# Changing a nanobody's side chains against a phage tail assembly chaperone

The target, a phage tail assembly chaperone from Rhizobium (possibly one domain of it): MPEEAEPQGWDGYLWRAWNALKFDRNYPGMGGETPISYTAYARYADDHGIRGEEFEFFLKMMQAIDDEWLSWRAEQRRREEEASKNRRNA

The starting binder, a 120-residue nanobody: QVQLQESGGGLVQPGGSLRLSCTASESKVLFLHMGWYRQISGKERELVARIIIVVGIIDYSDSVKGRFTITRDNTKNTVYLQMNSLKRGDTAVYYCNARLLRGGERYDIWGQGTQVTVSS

Backbone model:
């Protein structure tokens, strides 16, 4: 298969992988969720036959996806803290 | 390199509506998020709305919730901002922003901006 034909299927695949793995992290009560573990990515990749250069690509893409979620979570925590302060002053 | 082209700005009366669009020059890249920021004269650039495409979240600033709606074209290279019930305080330059992933590297890209003026 040409390389160009395969990358278009990766969007849905990456979404499914991220959703399968998104809880394989620490959820501390005061915030600061950790990234999905390398071990989780490696096990998922092994279970799905993702190896070598394909694994390197998978890992980079998945870490970028997870970073987007972590950044959004951090922003949500900041907004909740500001809202709590404002309710006390209202 | 991927470029963003905005359109749809202009002059509108208070209470009016405008629809902004932003089109990326390439569609075969992974967009992590796409959205809109604005710069009100004398203030720092601020988030208006964005789609965090990878995780399927739409994030609005509190100042526009209920009035503005962001949507994305099914081709995944165009986003729209429908702006309803516009107020004088919405006057700003609106910038399209996207973060994309190419070759495992992240790139933030910005449009040139489009002026929205709410005045009677």
């Amino acid at each position: 298969m040409p390389e160009e034909a395969e990358p278009q299927g990766w969007d849905g695949y990456l979404w499914r992988a991220w959703n399968a793995l998104k809880f394989d992290r620490n959820y501390p009560g005061m915030g600061g969720e950790t990234p999905i573990s390398y071990t989780a990515y490696a096990r998922y990749a092994d279970d799905h036959g993702i190896r070598g250069e394909e694994f390197e690509f998978f890992l980079k893409m998945m870490q970028a996806i997870d970073d987007e979620w972590l950044s959004w979570r951090a922003e949500q925590r900041r907004r909740e803290e500001e809202a709590s302060k404002n309710r006390r002053n209202a | 390199q991927v470029q963003l082209q905005e359109s749809g700005g202009g002059l509108v009366q208070p209470g009016g509506s405008l629809r902004l669009s932003c089109t990326a020059s390439e569609s075969k890249v992974l967009f992590l998020h796409m959205g809109w920021y604005r710069q009100i004269s004398g203030k720092e650039r601020e988030l208006v709305a964005r789609i965090i495409i990878v995780v399927g979240i739409i994030d609005y600033s509190d100042s526009v919730k209920g009035r503005f709606t962001i949507t994305r074209d099914n081709t995944k290279n165009t986003v729209y901002l429908q702006m309803n019930s516009l107020k004088r305080g919405d006057t700003a330059v609106y910038y399209c922003n996207a973060r994309l992933l190419r070759g495992g590297e992240r790139y933030d890209i910005w449009g040139q901006g489009t002026q929205v003026t709410v005045s009677s």

The site was largely helical. It included a hydrophobic stretch of the target (Trp15, Trp18, Met61, Ala64, Ile65, Trp69 and Trp72) and the charged residues Lys60, Asp67, Glu68 and Arg79. The nanobody met it with all three CDR loops, numbered here sequentially along the chain rather than by an antibody scheme.

Every structure and outcome below came from a prediction, and no binding was measured. At each step, a script made changes to the template, meaning the best design so far.

## Step 1: R99I and L101Y

Changing R99I and L101Y together in CDR3 left predicted affinity about the same. Arg99 had formed a salt bridge with the target's Glu68, which isoleucine only grazed. Tyr101 kept leucine's contacts with the target's Met61 and Ala64 and also reached Lys60. The binder shifted, and its Arg106 paired with Glu68, perhaps making up for the lost bridge. Neither change was kept.

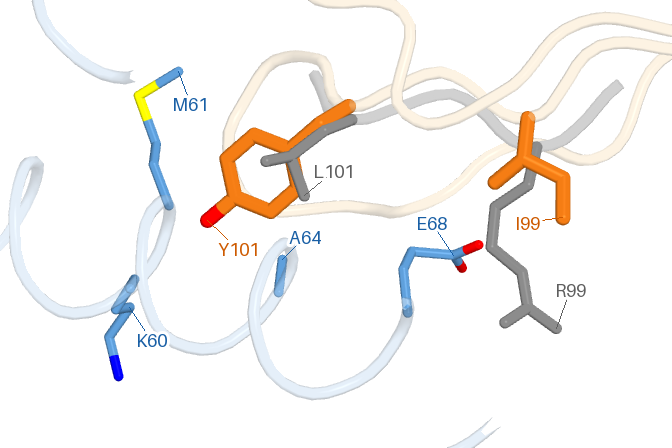
R99I and L101Y, with old side chains in gray, new ones in orange, and the target's Lys60, Met61, Ala64 and Glu68 in blue. In every panel, a dashed line is a polar contact in that particular model; the discussion ignores those that don't recur across predictions.

## Step 2: I57G

The CDR2 change I57G was expected to reduce affinity. Ile57 had rested against the target's Trp72, whereas glycine, with no side chain, made no lasting contact. The binder's Arg99 also lost its bridge to Glu68. Uncovering the tryptophan probably cost useful hydrophobic packing, and Ile57 stayed.

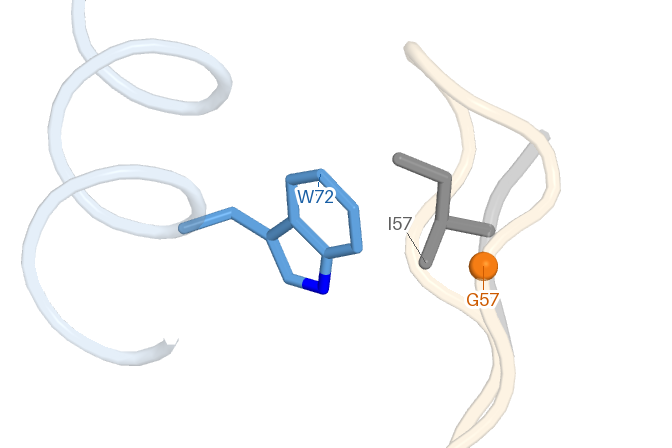
I57G beside the target's Trp72.

## Step 3: V55F

With V55F in CDR2, the design was level with the template by the score. Valine had touched the target's Trp18 and Trp69, and the larger phenylalanine added Trp15, Ile65 and Glu68. The binder moved, however, and its Arg106 left the target's Ala64 while gaining a bridge to Glu68. Broader contact brought no net benefit, so valine remained.

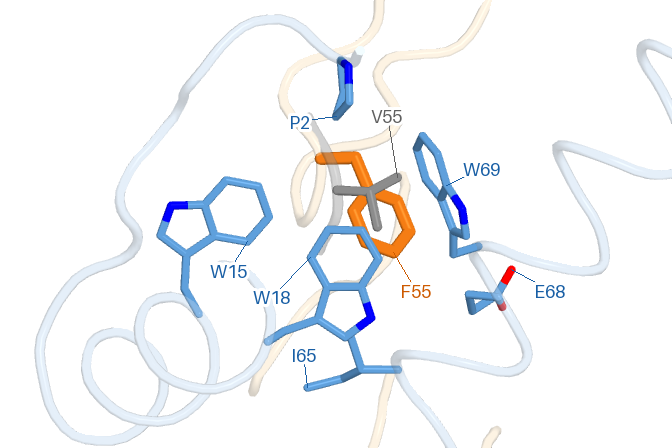
V55F among the target's Pro2, Trp15, Trp18, Ile65, Glu68 and Trp69.

## Step 4: I52E and D59E

The CDR2 pair I52E and D59E was predicted to bind more weakly. Ile52 had packed against the target's Trp72, while Glu52 put a negative charge near the target's Glu68. The longer Glu59 lay against Trp72 and lacked aspartate's salt bridge to the target's Arg79. Either the repulsion or the lost contacts could have been responsible, and both changes were dropped.

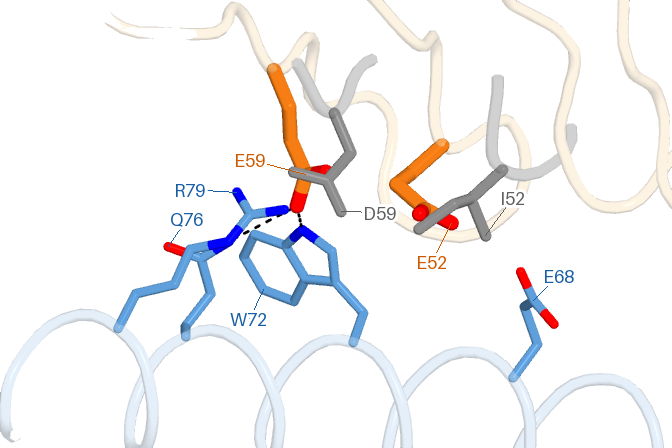
I52E and D59E near the target's Glu68, Trp72, Gln76 and Arg79.

## Step 5: V54P

V54P, also in CDR2, was expected to hurt. Valine had contacted both Trp15 and Ile65 of the target, but proline kept only Ile65. Its ring also restricts the backbone, which may have made the loop a poorer fit. The template kept Val54.

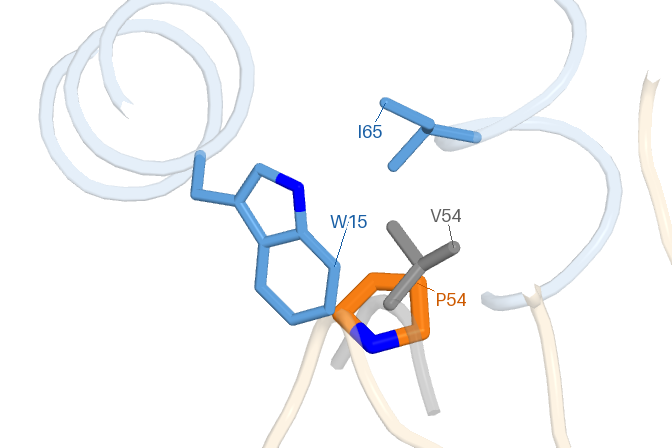
V54P with the target's Trp15 and Ile65.

## Step 6: I57L

Predicted affinity was lower with I57L, and the change was discarded. Both isomers lay against the target's Trp72, so the contacts offered no explanation. Isoleucine branches closer to the backbone, and that shape may have suited this part of CDR2 better.

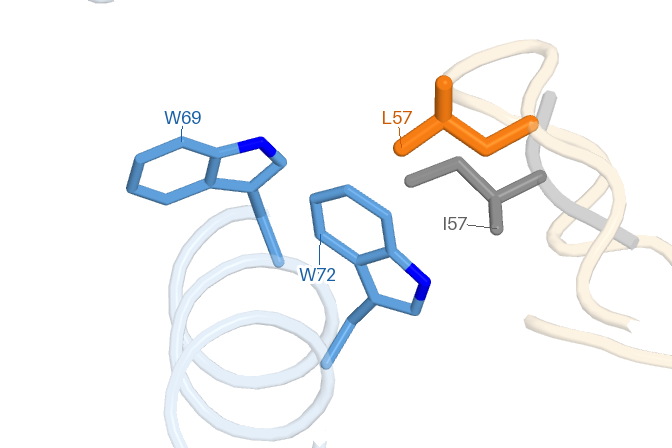
I57L next to the target's Trp69 and Trp72.

## Step 7: L32R

The CDR1 change L32R was predicted to bind far more weakly. Leu32 had sat against the target's Ile65 and Glu68. With arginine, the model could not place the binder reliably, so no new contacts could be trusted. A long, charged side chain probably fitted badly into a snug, partly hydrophobic spot, despite the acid nearby. Leu32 stayed.

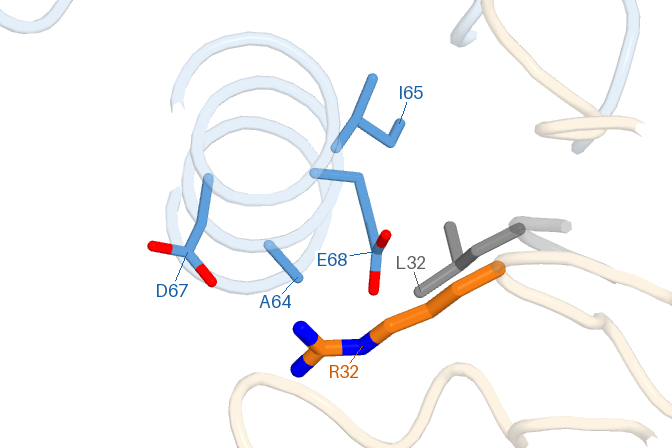
L32R with the target's Ala64, Ile65, Asp67 and Glu68.

## Step 8: V55Y

V55Y was inferior by the score and was not kept. Tyrosine gave up valine's packing against the target's Trp18 and Trp69 and merely brushed Asn19, while the binder's Arg106 lost Ala64. Since phenylalanine had been tolerated, the likely difficulty was accommodating the extra hydroxyl among the tryptophans.

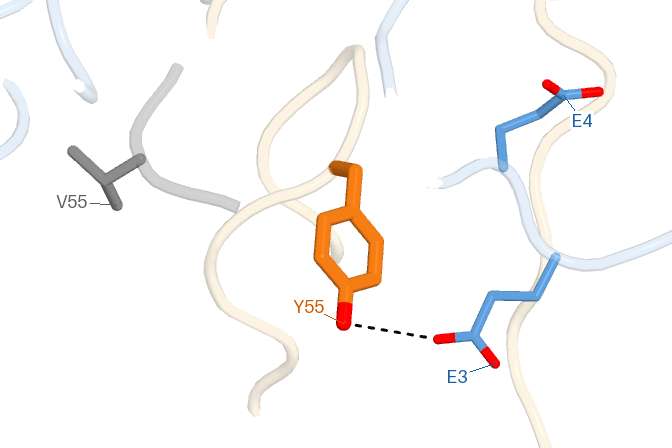
V55Y with the target's Glu3 and Glu4, the old binder being superimposed on the new pose.

## Step 9: H33R

With H33R in CDR1, the nanobody was predicted to bind more tightly. Histidine's hydrogen bond to the target's Glu68 became a salt bridge, plausibly because arginine offers long reach and a dependable positive charge. The binder also shifted: its Arg50 paired with the target's Glu75, its Val54 reached Leu14, and its Asn74 made a backbone hydrogen bond to Gln8, although its Arg106 left Ala64. This design became the template.

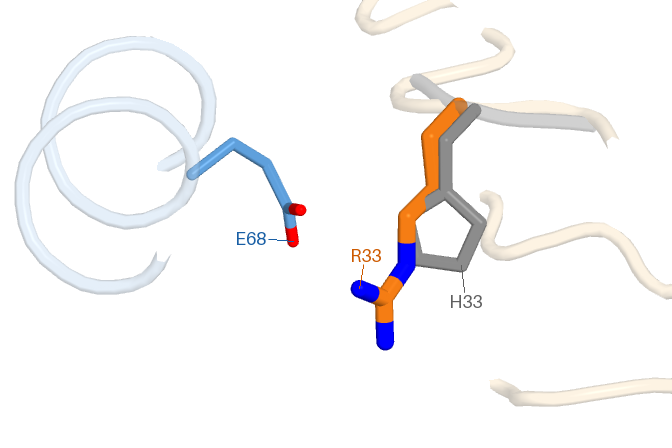
H33R beside the target's Glu68.

## Step 10: D59Y

D59Y in CDR2 was expected to reduce affinity. Aspartate had formed a salt bridge with the target's Arg79, whereas tyrosine only skimmed Trp72, Gln76 and Arg79. The binder moved, losing the links from its Arg50 to Glu75 and its Asn74 to Gln8. A neutral ring seemed a poor substitute for the charge pair, and Asp59 remained.

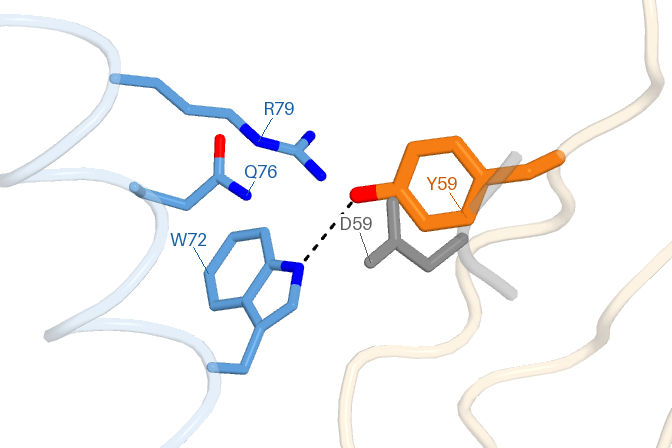
D59Y facing the target's Trp72, Gln76 and Arg79.

## Step 11: K28Q and D59F

Combining K28Q in CDR1 with D59F gave lower predicted affinity. Neither residue at position 28 held a contact with the target. Phe59 lay against the target's Arg79 but could not form a salt bridge, and the shifted binder again lost its links to Glu75 and Gln8. Position 59 was the likelier cause, though the pairing left that unproven. Both changes were set aside.

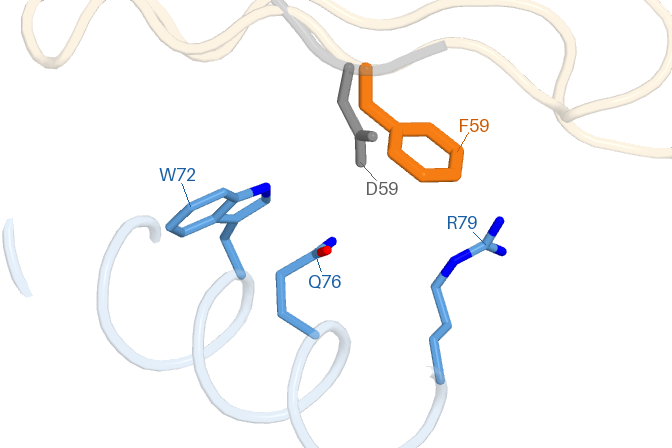
D59F with the target's Trp72, Gln76 and Arg79.

## Step 12: V55M

V55M was far inferior to the template by the score. Methionine kept the target's Trp69 but traded Trp18 for Trp72, and the binder slid. Its Leu30 and Ile53 gained contact with Trp15, while its Leu32 lost Ala64, its Val54 lost Leu14, and its framework Arg72 lost a bridge to the target's Asp11. Being hydrophobic was apparently not enough here, as both residues that had fared better also touched Trp18. Valine stayed.

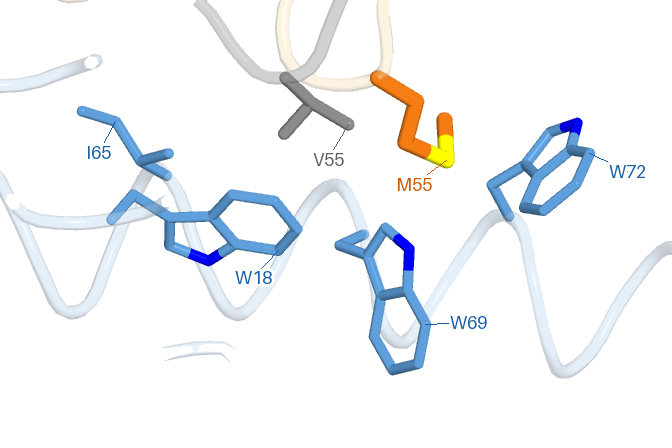
V55M among the target's Trp18, Ile65, Trp69 and Trp72.

## Step 13: L101I

The CDR3 change L101I was expected to hurt a great deal. Leucine had covered the target's Met61 and Ala64, while isoleucine held only Met61. The binder's Leu30 moved from the target's Leu14 to Trp10 and Asp11, its Leu32 lost Ala64, and its Val54 lost Leu14. Branching next to the backbone may have disturbed the seating of the whole nanobody. The change was rejected.

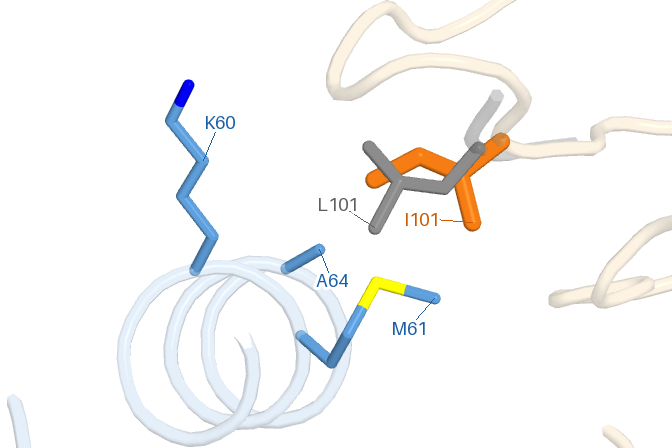
L101I against the target's Lys60, Met61 and Ala64.

## Step 14: R50K

R50K in CDR2 made little difference to predicted affinity. Arg50 had bridged to the target's Glu75 but also sat near the positive Arg79. Lysine did neither and just grazed the target's Trp72, which the binder's Asp59 now contacted. Losing an attraction and a repulsion together may have evened out. The template kept Arg50.

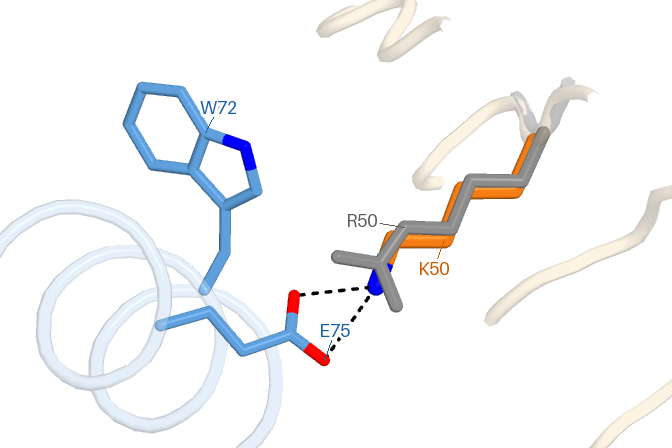
R50K near the target's Trp72 and Glu75.

## Step 15: D59R and L101I

The design with D59R and L101I was predicted to bind much more weakly. Arg59 replaced the bridge to the target's Arg79 with a like-charge encounter. Ile101 kept both Met61 and Ala64 this time, yet the binder shifted, gaining CDR1 backbone hydrogen bonds to the target's Trp10 while its Ile52 lost Trp72 and its Leu32 lost Ala64. L101I had been very costly alone, so the charge reversal's share was unclear. Neither was kept.

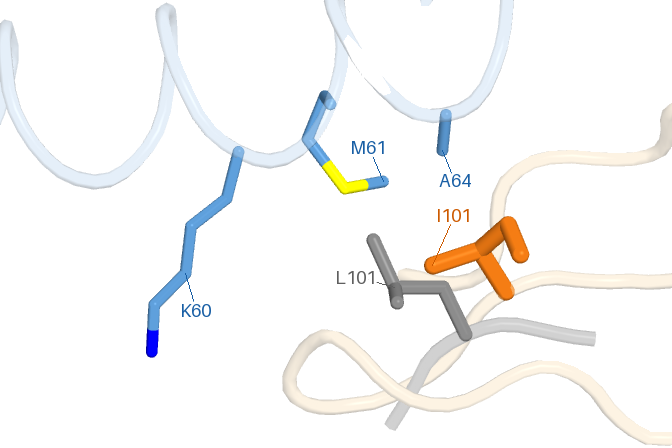
L101I with the target's Lys60, Met61 and Ala64.

## Step 16: R33N and D59M

Together, R33N and D59M were expected to reduce affinity. Asn33 offered the target's Glu68 a hydrogen bond in place of a salt bridge, and Met59 lay on Trp72 instead of pairing with Arg79. The links to the target's Glu75 and Gln8 also went. Removing either charge could have explained the decline, and the template stood.

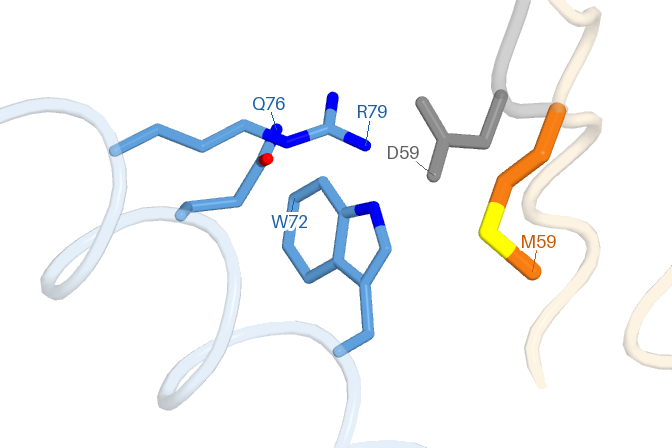
D59M beside the target's Trp72, Gln76 and Arg79.

## Step 17: I58L and R99K

I58L in CDR2 with R99K in CDR3 was expected to enhance affinity. Position 58 made no lasting target contact before or after, and lysine preserved arginine's bridge to the target's Glu68. The differences lay elsewhere: the binder's Val54 gained Asp11, its Asp59 gained Trp72 and its Arg106 regained Ala64, while its Arg50 lost Glu75 and its Leu101 lost Ala64. A subtle repacking may have helped, but neither change could be credited alone. Both entered the template.

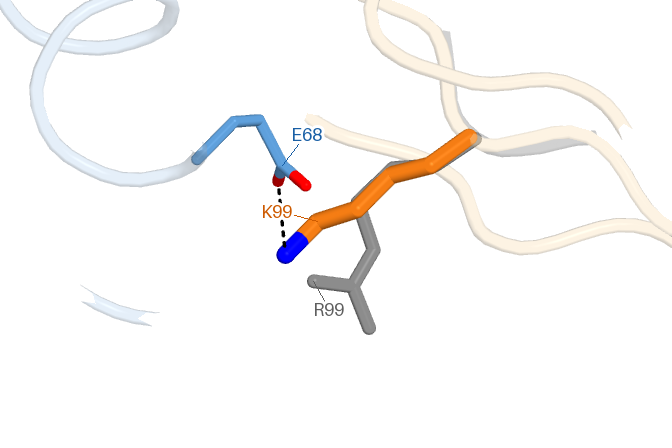
R99K beside the target's Glu68.

## Step 18: K99D

Predicted affinity was lower with K99D. The salt bridge to the target's Glu68 gave way to two neighboring negative charges. The binder's Arg106 paired with Glu68 but left Ala64, and its Val54 lost Asp11. Unlike the neutral isoleucine in step 1, aspartate probably added repulsion that Arg106 could not offset. Lys99 stayed.

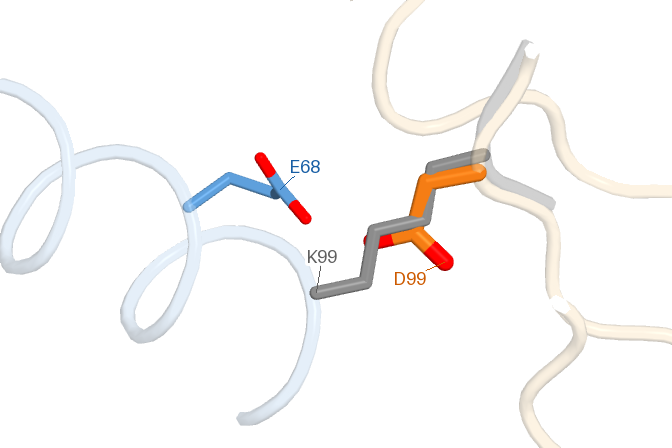
K99D next to the target's Glu68.

## The final design

The best design came from step 17 and carried H33R, I58L and R99K. It was predicted to bind far more tightly than the starting nanobody, and its interface was modelled with confidence.

Its sequence: QVQLQESGGGLVQPGGSLRLSCTASESKVLFLRMGWYRQISGKERELVARIIIVVGILDYSDSVKGRFTITRDNTKNTVYLQMNSLKRGDTAVYYCNAKLLRGGERYDIWGQGTQVTVSS

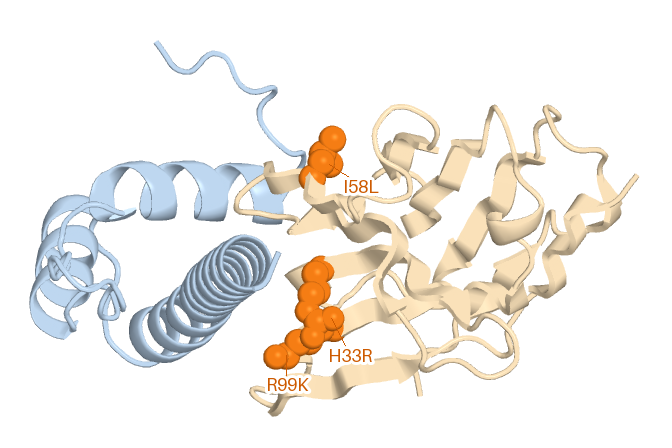
The final complex, with the target in pale blue, the binder in pale orange and the side chains that differ from the start as orange spheres.

## What this target wants from a binder

The predictions favored closely fitted hydrophobic side chains across the target's helices. The binder's Leu30, Leu32 and Leu101 covered the patch around Met61, Ala64 and Ile65. Its Val54 and Val55 met Trp15, Trp18 and Trp69, while its Ile52 and Ile57 lay against Trp72. Shape mattered, since even swapping leucine and isoleucine at 57 or 101 lowered predicted affinity. Larger rings were at best neutral, as with Phe55, or Tyr101 alongside R99I.

Around this packing, the predictions favored complementary charges: Arg33 and Lys99 for the target's Glu68, and Asp59 for its Arg79. Every design that replaced Asp59 scored worse, although only D59Y tested that position alone. The binder's Arg106 and Arg72 also paired with the target's Asp67 and Asp11 but were never varied, and the bridge from its Arg50 to Glu75 appeared dispensable.

The predictions argued against acids near the target's Glu68, arginine at binder position 32, proline at 54, tyrosine or methionine at 55, and glycine at 57. They favored keeping the hydrophobic fit intact and meeting Glu68 with positive charge from positions that already faced it.